# Side-chain changes in a nanobody directed at a CopG family regulator

The target was a bacterial transcriptional regulator of the CopG family, possibly a single domain of the full protein.

Target sequence: MASTLEKLETIARLTNQDVTHLLARAIELGVEQLWVQTIVDLYLKGQIPREEAIQAVGLKWVERAEQIRDAVLEDVRWGLGL

Starting binder, a 119-residue nanobody numbered sequentially along its chain: QVQLQESGGGLVQSGGSLRLSCAASRNNVTFYYIGWYRQAPGNQRELVASILDDGTAAYVDSVKGRFTISRDIAENTVYLQMNSLNPEDTAVYYCKGAAFDGITYELYWGKGTQVTVSS

Modelled complex:
Amino acid sequence: MASTLEKLETIARLTNQDVTHLLARAIELGVEQLWVQTIVDLYLKGQIPREEAIQAVGLKWVERAEQIRDAVLEDVRWGLGL
Amino acid sequence: QVQLQESGGGLVQSGGSLRLSCAASRNNVTFYYIGWYRQAPGNQRELVASILDDGTAAYVDSVKGRFTISRDIAENTVYLQMNSLNPEDTAVYYCKGAAFDGITYELYWGKGTQVTVSS
Repeated sequence: MASTLEKLETIARLTNQDVTHLLARAIELGVEQLWVQTIVDLYLKGQIPREEAIQAVGLKWVERAEQIRDAVLEDVRWGLGL
Repeated sequence: QVQLQESGGGLVQSGGSLRLSCAASRNNVTFYYIGWYRQAPGNQRELVASILDDGTAAYVDSVKGRFTISRDIAENTVYLQMNSLNPEDTAVYYCKGAAFDGITYELYWGKGTQVTVSS
């Protein structure tokens, strides 16, 4: 399995991009993913309100997280006989 | 891309104990929910126990007092401690998780681990 560094170098070569620029863009993408994960997690834990989460990451991410939460909770409710 | 991996299954005598583990294939994934399910031959897959990221756990009546679900946040692993096993606990045990995989929130199943309890 190719390492993260090997993948980065391969992408730079295949796309004729500067490795430093490619790394900077990779960091931006990673931070965005961590941002979404962090905000949605705080929302699902009840630590920030829905409106704040929507403003931070947008409605679609919040709704997707709610759909998954609801599917999980329905599954548990059914399994417990409630 | 993200996969759950169960481990800890095996053959055990009635009255014995096993500890199952469920871990993500990648450490950059945080699970909101992990549930343990089991399927005996000829039966439907059924919930056994579940745990949310805040530590809230739930159990089906048939395992209460015998099974304990727990979470190691640092290792991103969920455990199912199974005590006082009896032959009726024989099944393939699956973990199911809800997580952000770096692209979207999704549901994931493990491939299962066999638990066999002999009398």

The site on the target was helical. It combined hydrophobic residues, including V40, L44, W61, I68, V72 and V76, with polar Q33 and Q37 and charged D41, R64 and D75. The starting nanobody met it with all three CDRs and part of its framework, where Y37 hydrogen-bonded to target D75.

All structures and effects on binding described here were computed, so they are plausible estimates and not measurements. In each round a script changed the current lead, which at first was the starting design.

## 1. S50T/Y105D

The S50T/Y105D variant showed poorer predicted binding. Binder Y105, in CDR3, had rested against target V40, R64 and A65, whereas S50 in CDR2 only grazed target V76. The variant could not be placed reliably, but exchanging a ring for a short, charged side chain plausibly cost hydrophobic contact.

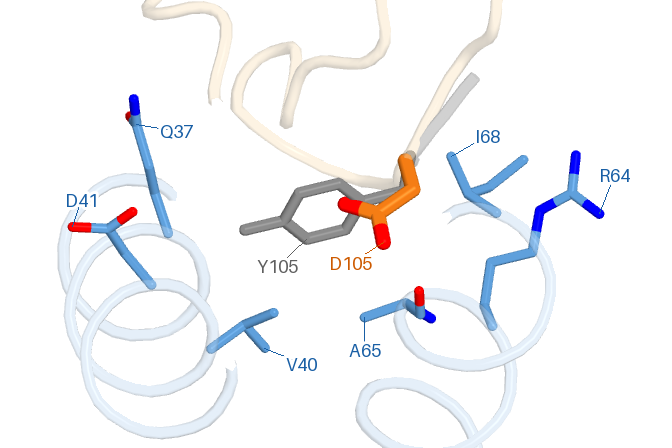
Y105D laid onto the earlier design's pose near target V40, R64 and A65, with the old side chain gray, the new one orange and target residues blue. In every panel, a dashed line is a polar contact in that particular model; the description keeps to bonds found in a majority of the models.

## 2. Y32N/F100M

Next to the current lead, Y32N/F100M was predicted to bind worse. In the binder, CDR1 residue Y32 had covered target L44, and CDR3 residue F100 had met target Q37 and W61. Losing either ring could have mattered, but no dependable pose emerged.

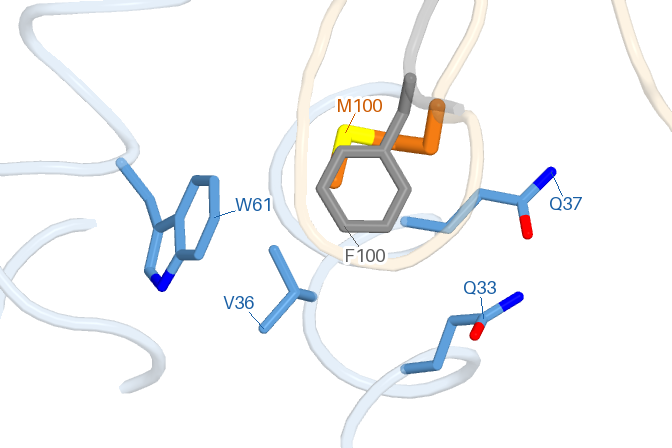
F100M beside target Q33, V36, Q37 and W61.

## 3. T30N/T104L

The computed effect of T30N/T104L on affinity was detrimental. Both binder threonines had been peripheral, T30 in CDR1 brushing target Q37 and T104 in CDR3 brushing target W61 and R64. The variant's placement was uncertain, and these faint contacts did not explain the decline.

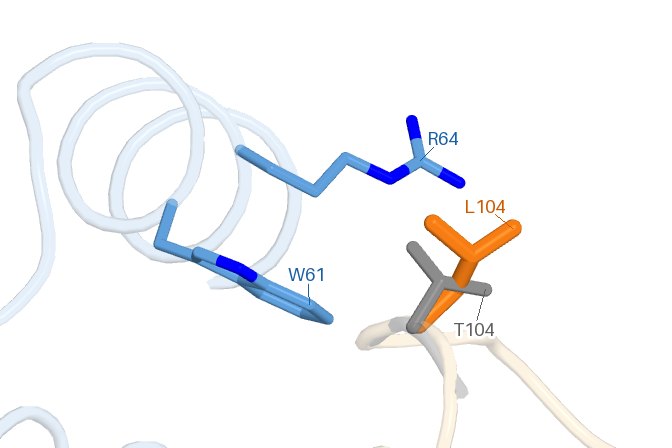
T104L beside target W61 and R64.

## 4. V29I/A98G

For this binder, V29I/A98G was expected to hinder binding. V29 in CDR1 had made no consistent target contact, and A98 in CDR3 only skimmed target I68 and V72. Glycine may have loosened the loop, although without a trustworthy pose this remained conjecture.

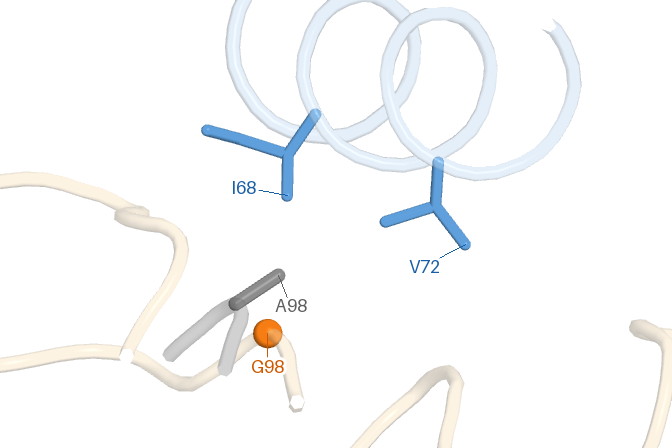
A98G beside target I68 and V72.

## 5. T30R/L52F

The T30R/L52F variant bound the target better in the model. Where threonine had only brushed target Q37, the long, positive R30 formed a salt bridge with target D41, despite lying near the likewise positive target K45. In CDR2, L52 had lacked a stable contact, whereas F52 reached the hydrophobic target residues V72 and L73. Either addition could have supplied the gain, and both were carried forward.

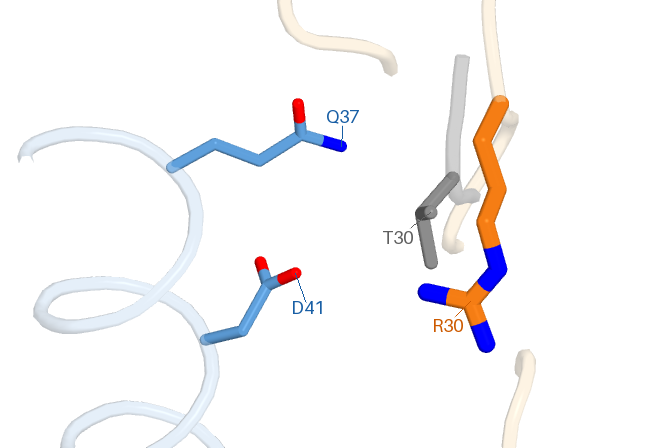
T30R beside target Q37 and D41.

## 6. Y105W/L107N

Relative to the current lead, Y105W/L107N made a far poorer predicted binder. In the lead's CDR3, Y105 lay against target V40, W61, A65 and I68, and L107 also covered I68. No reliable pose was found. Tryptophan may have been too bulky, or asparagine too polar for that surface.

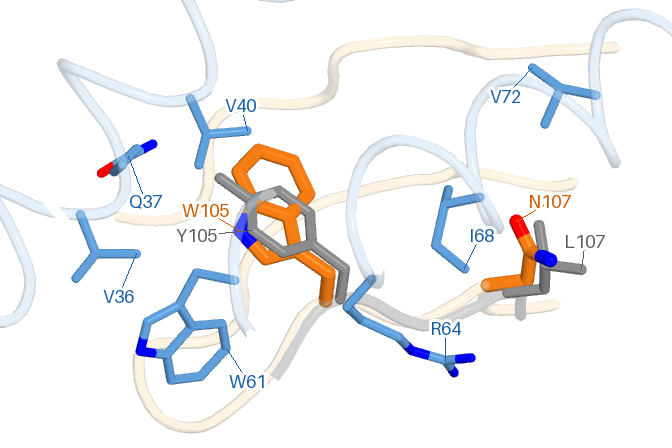
Y105W/L107N near target V40, W61, R64 and I68.

## 7. S50A/L107K

The S50A/L107K variant showed much poorer computed binding. Binder A50 grazed target V76 as serine had, and K107 retained the contact with target I68. Elsewhere, binder V60 left target G79, while gains included a salt bridge from binder D53 to target K45. The contacts alone did not explain so large a loss, but a charge against hydrophobic I68 may have been costly.

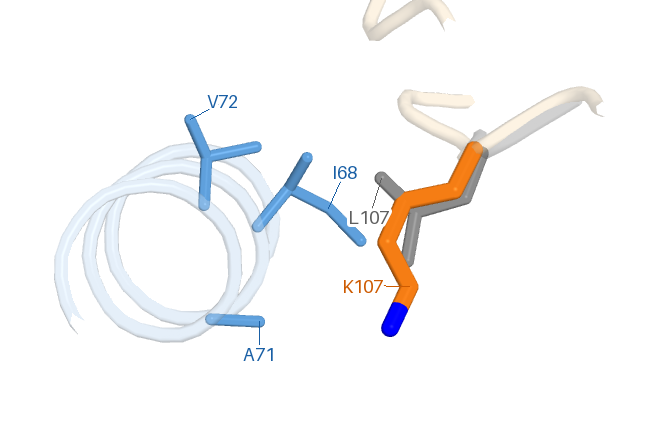
L107K beside target I68, A71 and V72.

## 8. F100L/Y105S

Compared with the current lead, F100L/Y105S was modelled as binding worse. Binder L100 gave up target W61 but met target V40 and D41 and gained a backbone hydrogen bond to Q37. Binder S105 kept tyrosine's backbone hydrogen bond to target R64, yet lost V40, A65 and I68. Backbone bonding apparently could not compensate for the missing rings.

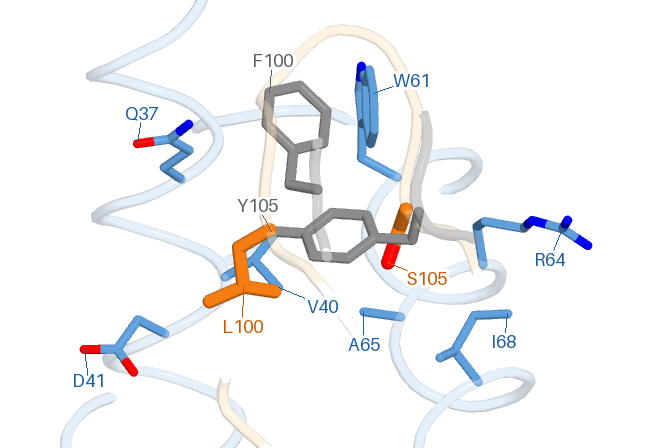
F100L/Y105S near target Q37, V40, W61 and R64.

## 9. Y33N/G102A

The expected effect of Y33N/G102A on affinity was strongly detrimental. Binder Y33 in CDR1 had leaned on target V72, and the backbone of G102 in CDR3 had hydrogen-bonded to target Q33. The variant's position was unresolved. Asparagine would offer valine little hydrophobic surface, and alanine might have restricted the loop.

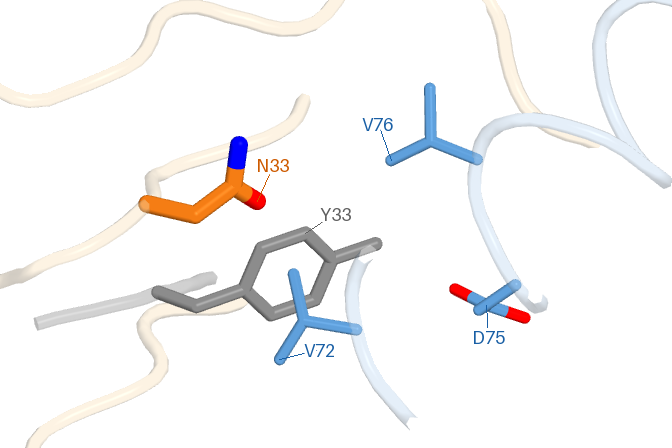
Y33N beside target V72, D75 and V76.

## 10. F100W/Y105F

In this binder, F100W/Y105F was predicted to help binding. The larger W100 kept target Q37 and W61 and extended to V36 and V40. Lacking tyrosine's hydroxyl, binder F105 kept target A65 and I68 and reached L44, while giving up V40, W61 and the backbone bond to R64. The binder's G102 backbone also bonded to target Q37, and R30 no longer crowded target K45. The rings seemed to share the hydrophobic surface more effectively, and both were retained.

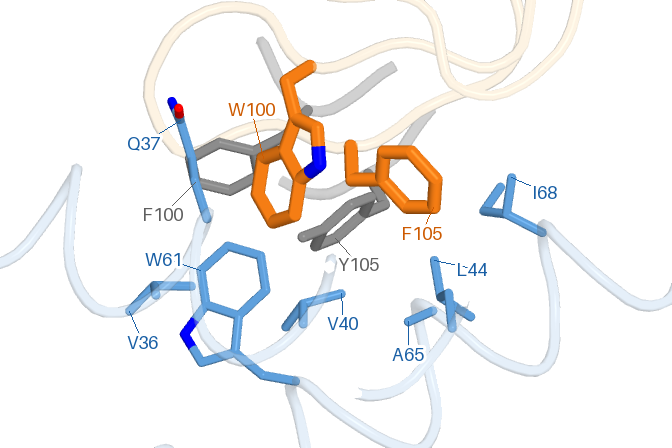
F100W/Y105F among target V36, V40, L44, W61 and I68.

## 11. I103L/E106D

The I103L/E106D variant was computed to bind the target better. In CDR3, L103 kept isoleucine's contacts with target Q33 and W61 and added V36. The shorter D106 preserved the salt bridge to target R64, and binder F105 regained the backbone bond to that arginine. These conservative changes probably refined the loop's fit, and both entered the current lead.

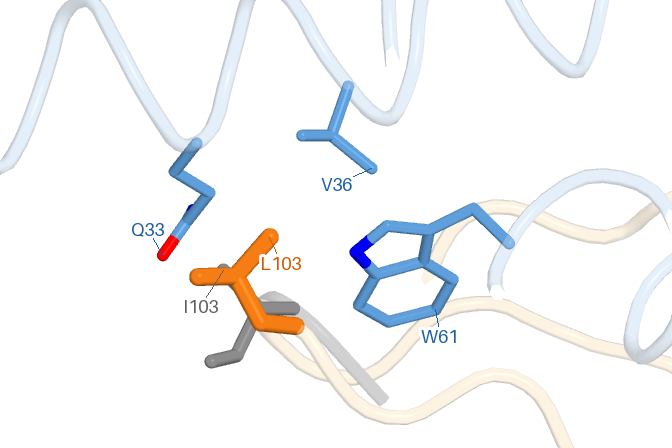
I103L beside target Q33, V36 and W61.

## 12. Y33L/L107M

Against the current lead, Y33L/L107M gave a much weaker binder in the prediction. Binder L33 still met target V72 and V76, but M107 shifted from target I68 to V72. Although other contacts appeared, binder F52 lost target V72, and W100 lost target V36 and a hydrogen bond to D41. Hydrophobicity alone seemed insufficient to preserve the surrounding fit.

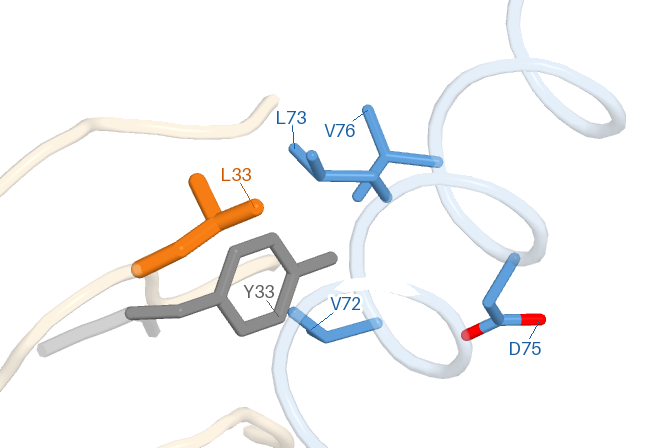
Y33L beside target V72, L73, D75 and V76.

## 13. Y33E/F52Y

The Y33E/F52Y variant showed far poorer modelled binding. Both new binder residues touched target V72, but E33 lost target V76 and Y52 lost L73. Binder Y32 also parted from target R69. Added polarity probably suited this patch badly, particularly a carboxylate near the negative target D75.

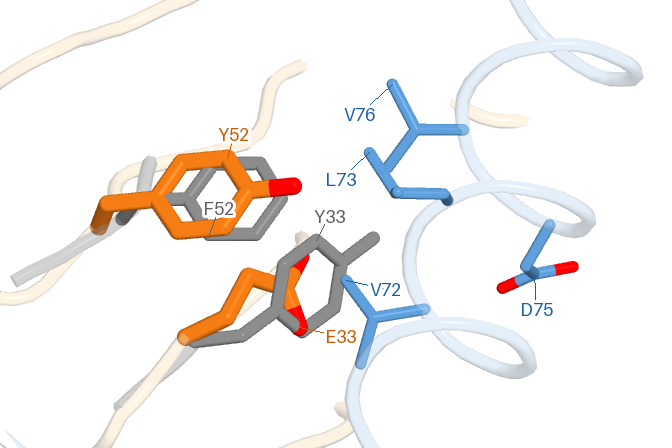
Y33E/F52Y beside target V72, L73, D75 and V76.

## 14. F52H/F105L

Beside the current lead, F52H/F105L was expected to bind worse. The smaller, more polar H52 scarcely reached target V72 and lost L73. Binder L105 retained target A65, I68 and the backbone bond to R64 but lost L44, and binder Y32 again left target R69. Reduced hydrophobic coverage was a likely cause.

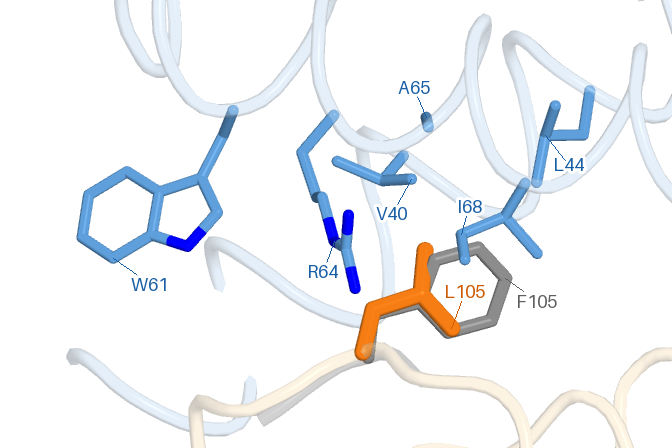
F105L near target L44, R64, A65 and I68.

## 15. R30S/L107F

The predicted effect of R30S/L107F on affinity was unfavorable. Binder S30 kept arginine's hydrogen bond to target Q37 but not its salt bridge to D41. Binder F107 spread from target I68 onto A71 and V72, while F52 lost target L73 and G102 lost its bond to Q37. The larger ring may have gained contact at its neighbors' expense.

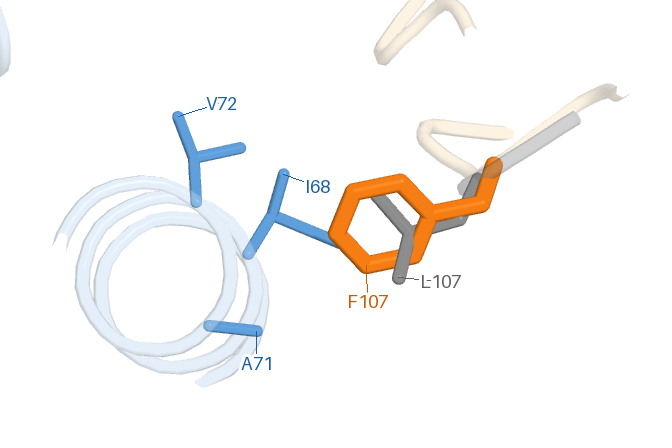
L107F beside target I68, A71 and V72.

## 16. R30Q/Y33K

For this binder, R30Q/Y33K was computed to hinder binding severely. Glutamine could not reproduce the salt bridge to target D41, and lysine replaced the ring over target V72 and V76 with a charged chain. No credible pose resulted, so nearby target D75 apparently did not make a positive charge welcome at binder position 33.

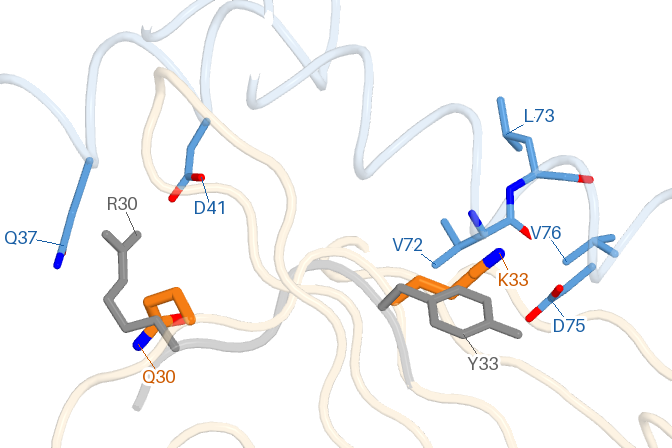
R30Q/Y33K laid onto the earlier design's pose near target Q37, D41, V72 and V76.

## 17. R30N/F105L

The R30N/F105L variant bound the target worse in the model. Binder N30 touched target Q37 but lost both the hydrogen bond to it and the salt bridge to D41. As in round 14, binder L105 missed target L44, suggesting that phenylalanine's reach was useful, although the change was never tested alone.

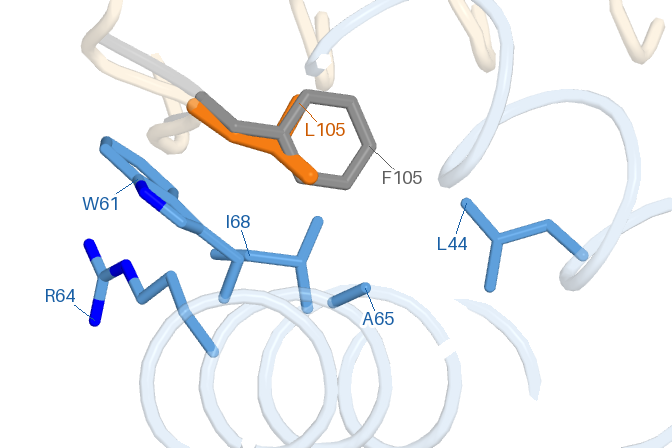
F105L near target L44, W61, A65 and I68.

## 18. Y33F/A58I

Relative to the current lead, Y33F/A58I made a roughly equivalent predicted binder and was not adopted. Binder F33 kept target V72 but lost V76. In CDR2, where alanine had only grazed target L80, I58 contacted both V76 and L80. Either the ring mattered more than its hydroxyl, or isoleucine offset a loss.

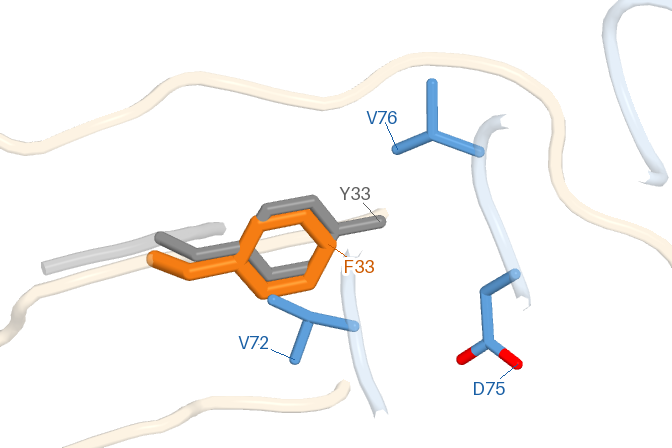
Y33F beside target V72, D75 and V76.

## 19. R30T/G102S

The R30T/G102S variant showed essentially unchanged predicted binding and was not retained. Binder T30 lost the salt bridge to target D41 and merely brushed Q37. Binder S102 hydrogen-bonded to target Q33 in place of glycine's backbone bond to Q37. The salt bridge therefore appeared dispensable here, perhaps because serine compensated.

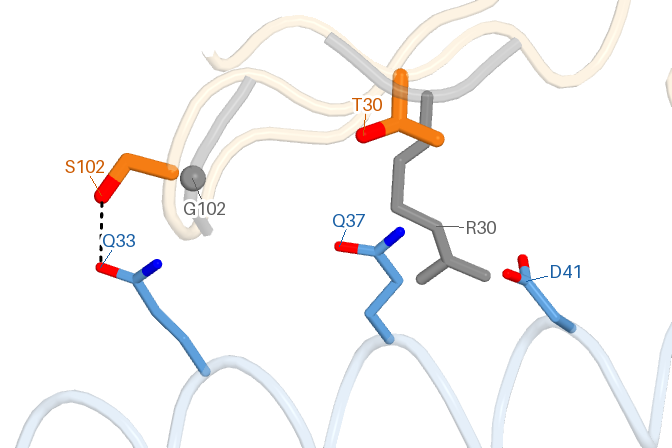
R30T/G102S beside target Q33, Q37 and D41.

## The resulting design

The best design was that of round 11, carrying T30R/L52F/F100W/I103L/Y105F/E106D. It was predicted to bind far better than the starting nanobody, and its interface was modelled with confidence.

Final sequence: QVQLQESGGGLVQSGGSLRLSCAASRNNVRFYYIGWYRQAPGNQRELVASIFDDGTAAYVDSVKGRFTISRDIAENTVYLQMNSLNPEDTAVYYCKGAAWDGLTFDLYWGKGTQVTVSS

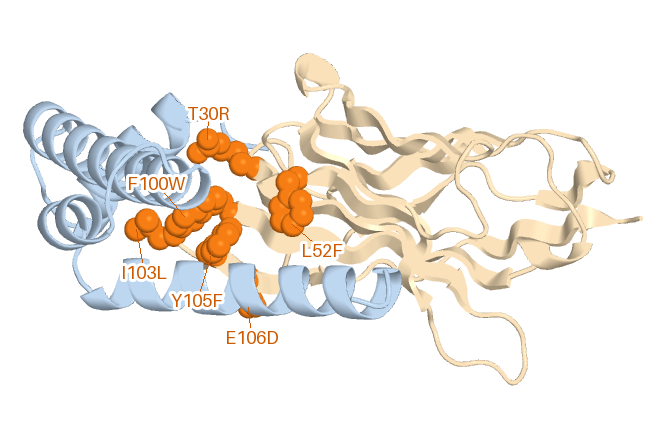
The whole final complex, with the target pale blue, the binder pale orange and side chains differing from the start as orange spheres.

## What the target wants from a binder

Because changes came in pairs, individual preferences were inferences. The predictions favored a hydrophobic CDR3, with W100 and L103 over target V36 and W61, F105 across target L44, A65 and I68, and leucine at 107 against I68. On the adjoining patch, they favored tyrosine or phenylalanine at binder position 33 and phenylalanine at 52, together covering target V72 and reaching toward L73 and V76. Binder Y32 added contact with target L44 and R69.

Complementary polar groups accompanied this packing. Binder D106 paired with target R64, and binder K96 and Y37, neither of them varied, engaged target D75. Binder R30 paired with target D41, although threonine served about as well alongside S102.

The predictions argued against non-aromatic residues at binder position 33, more polar rings at 52, small or charged residues at 105, and every replacement tried for L107. They favored side chains that fitted the hydrophobic surfaces without displacing their neighbors, since extra bulk alone did not reliably help.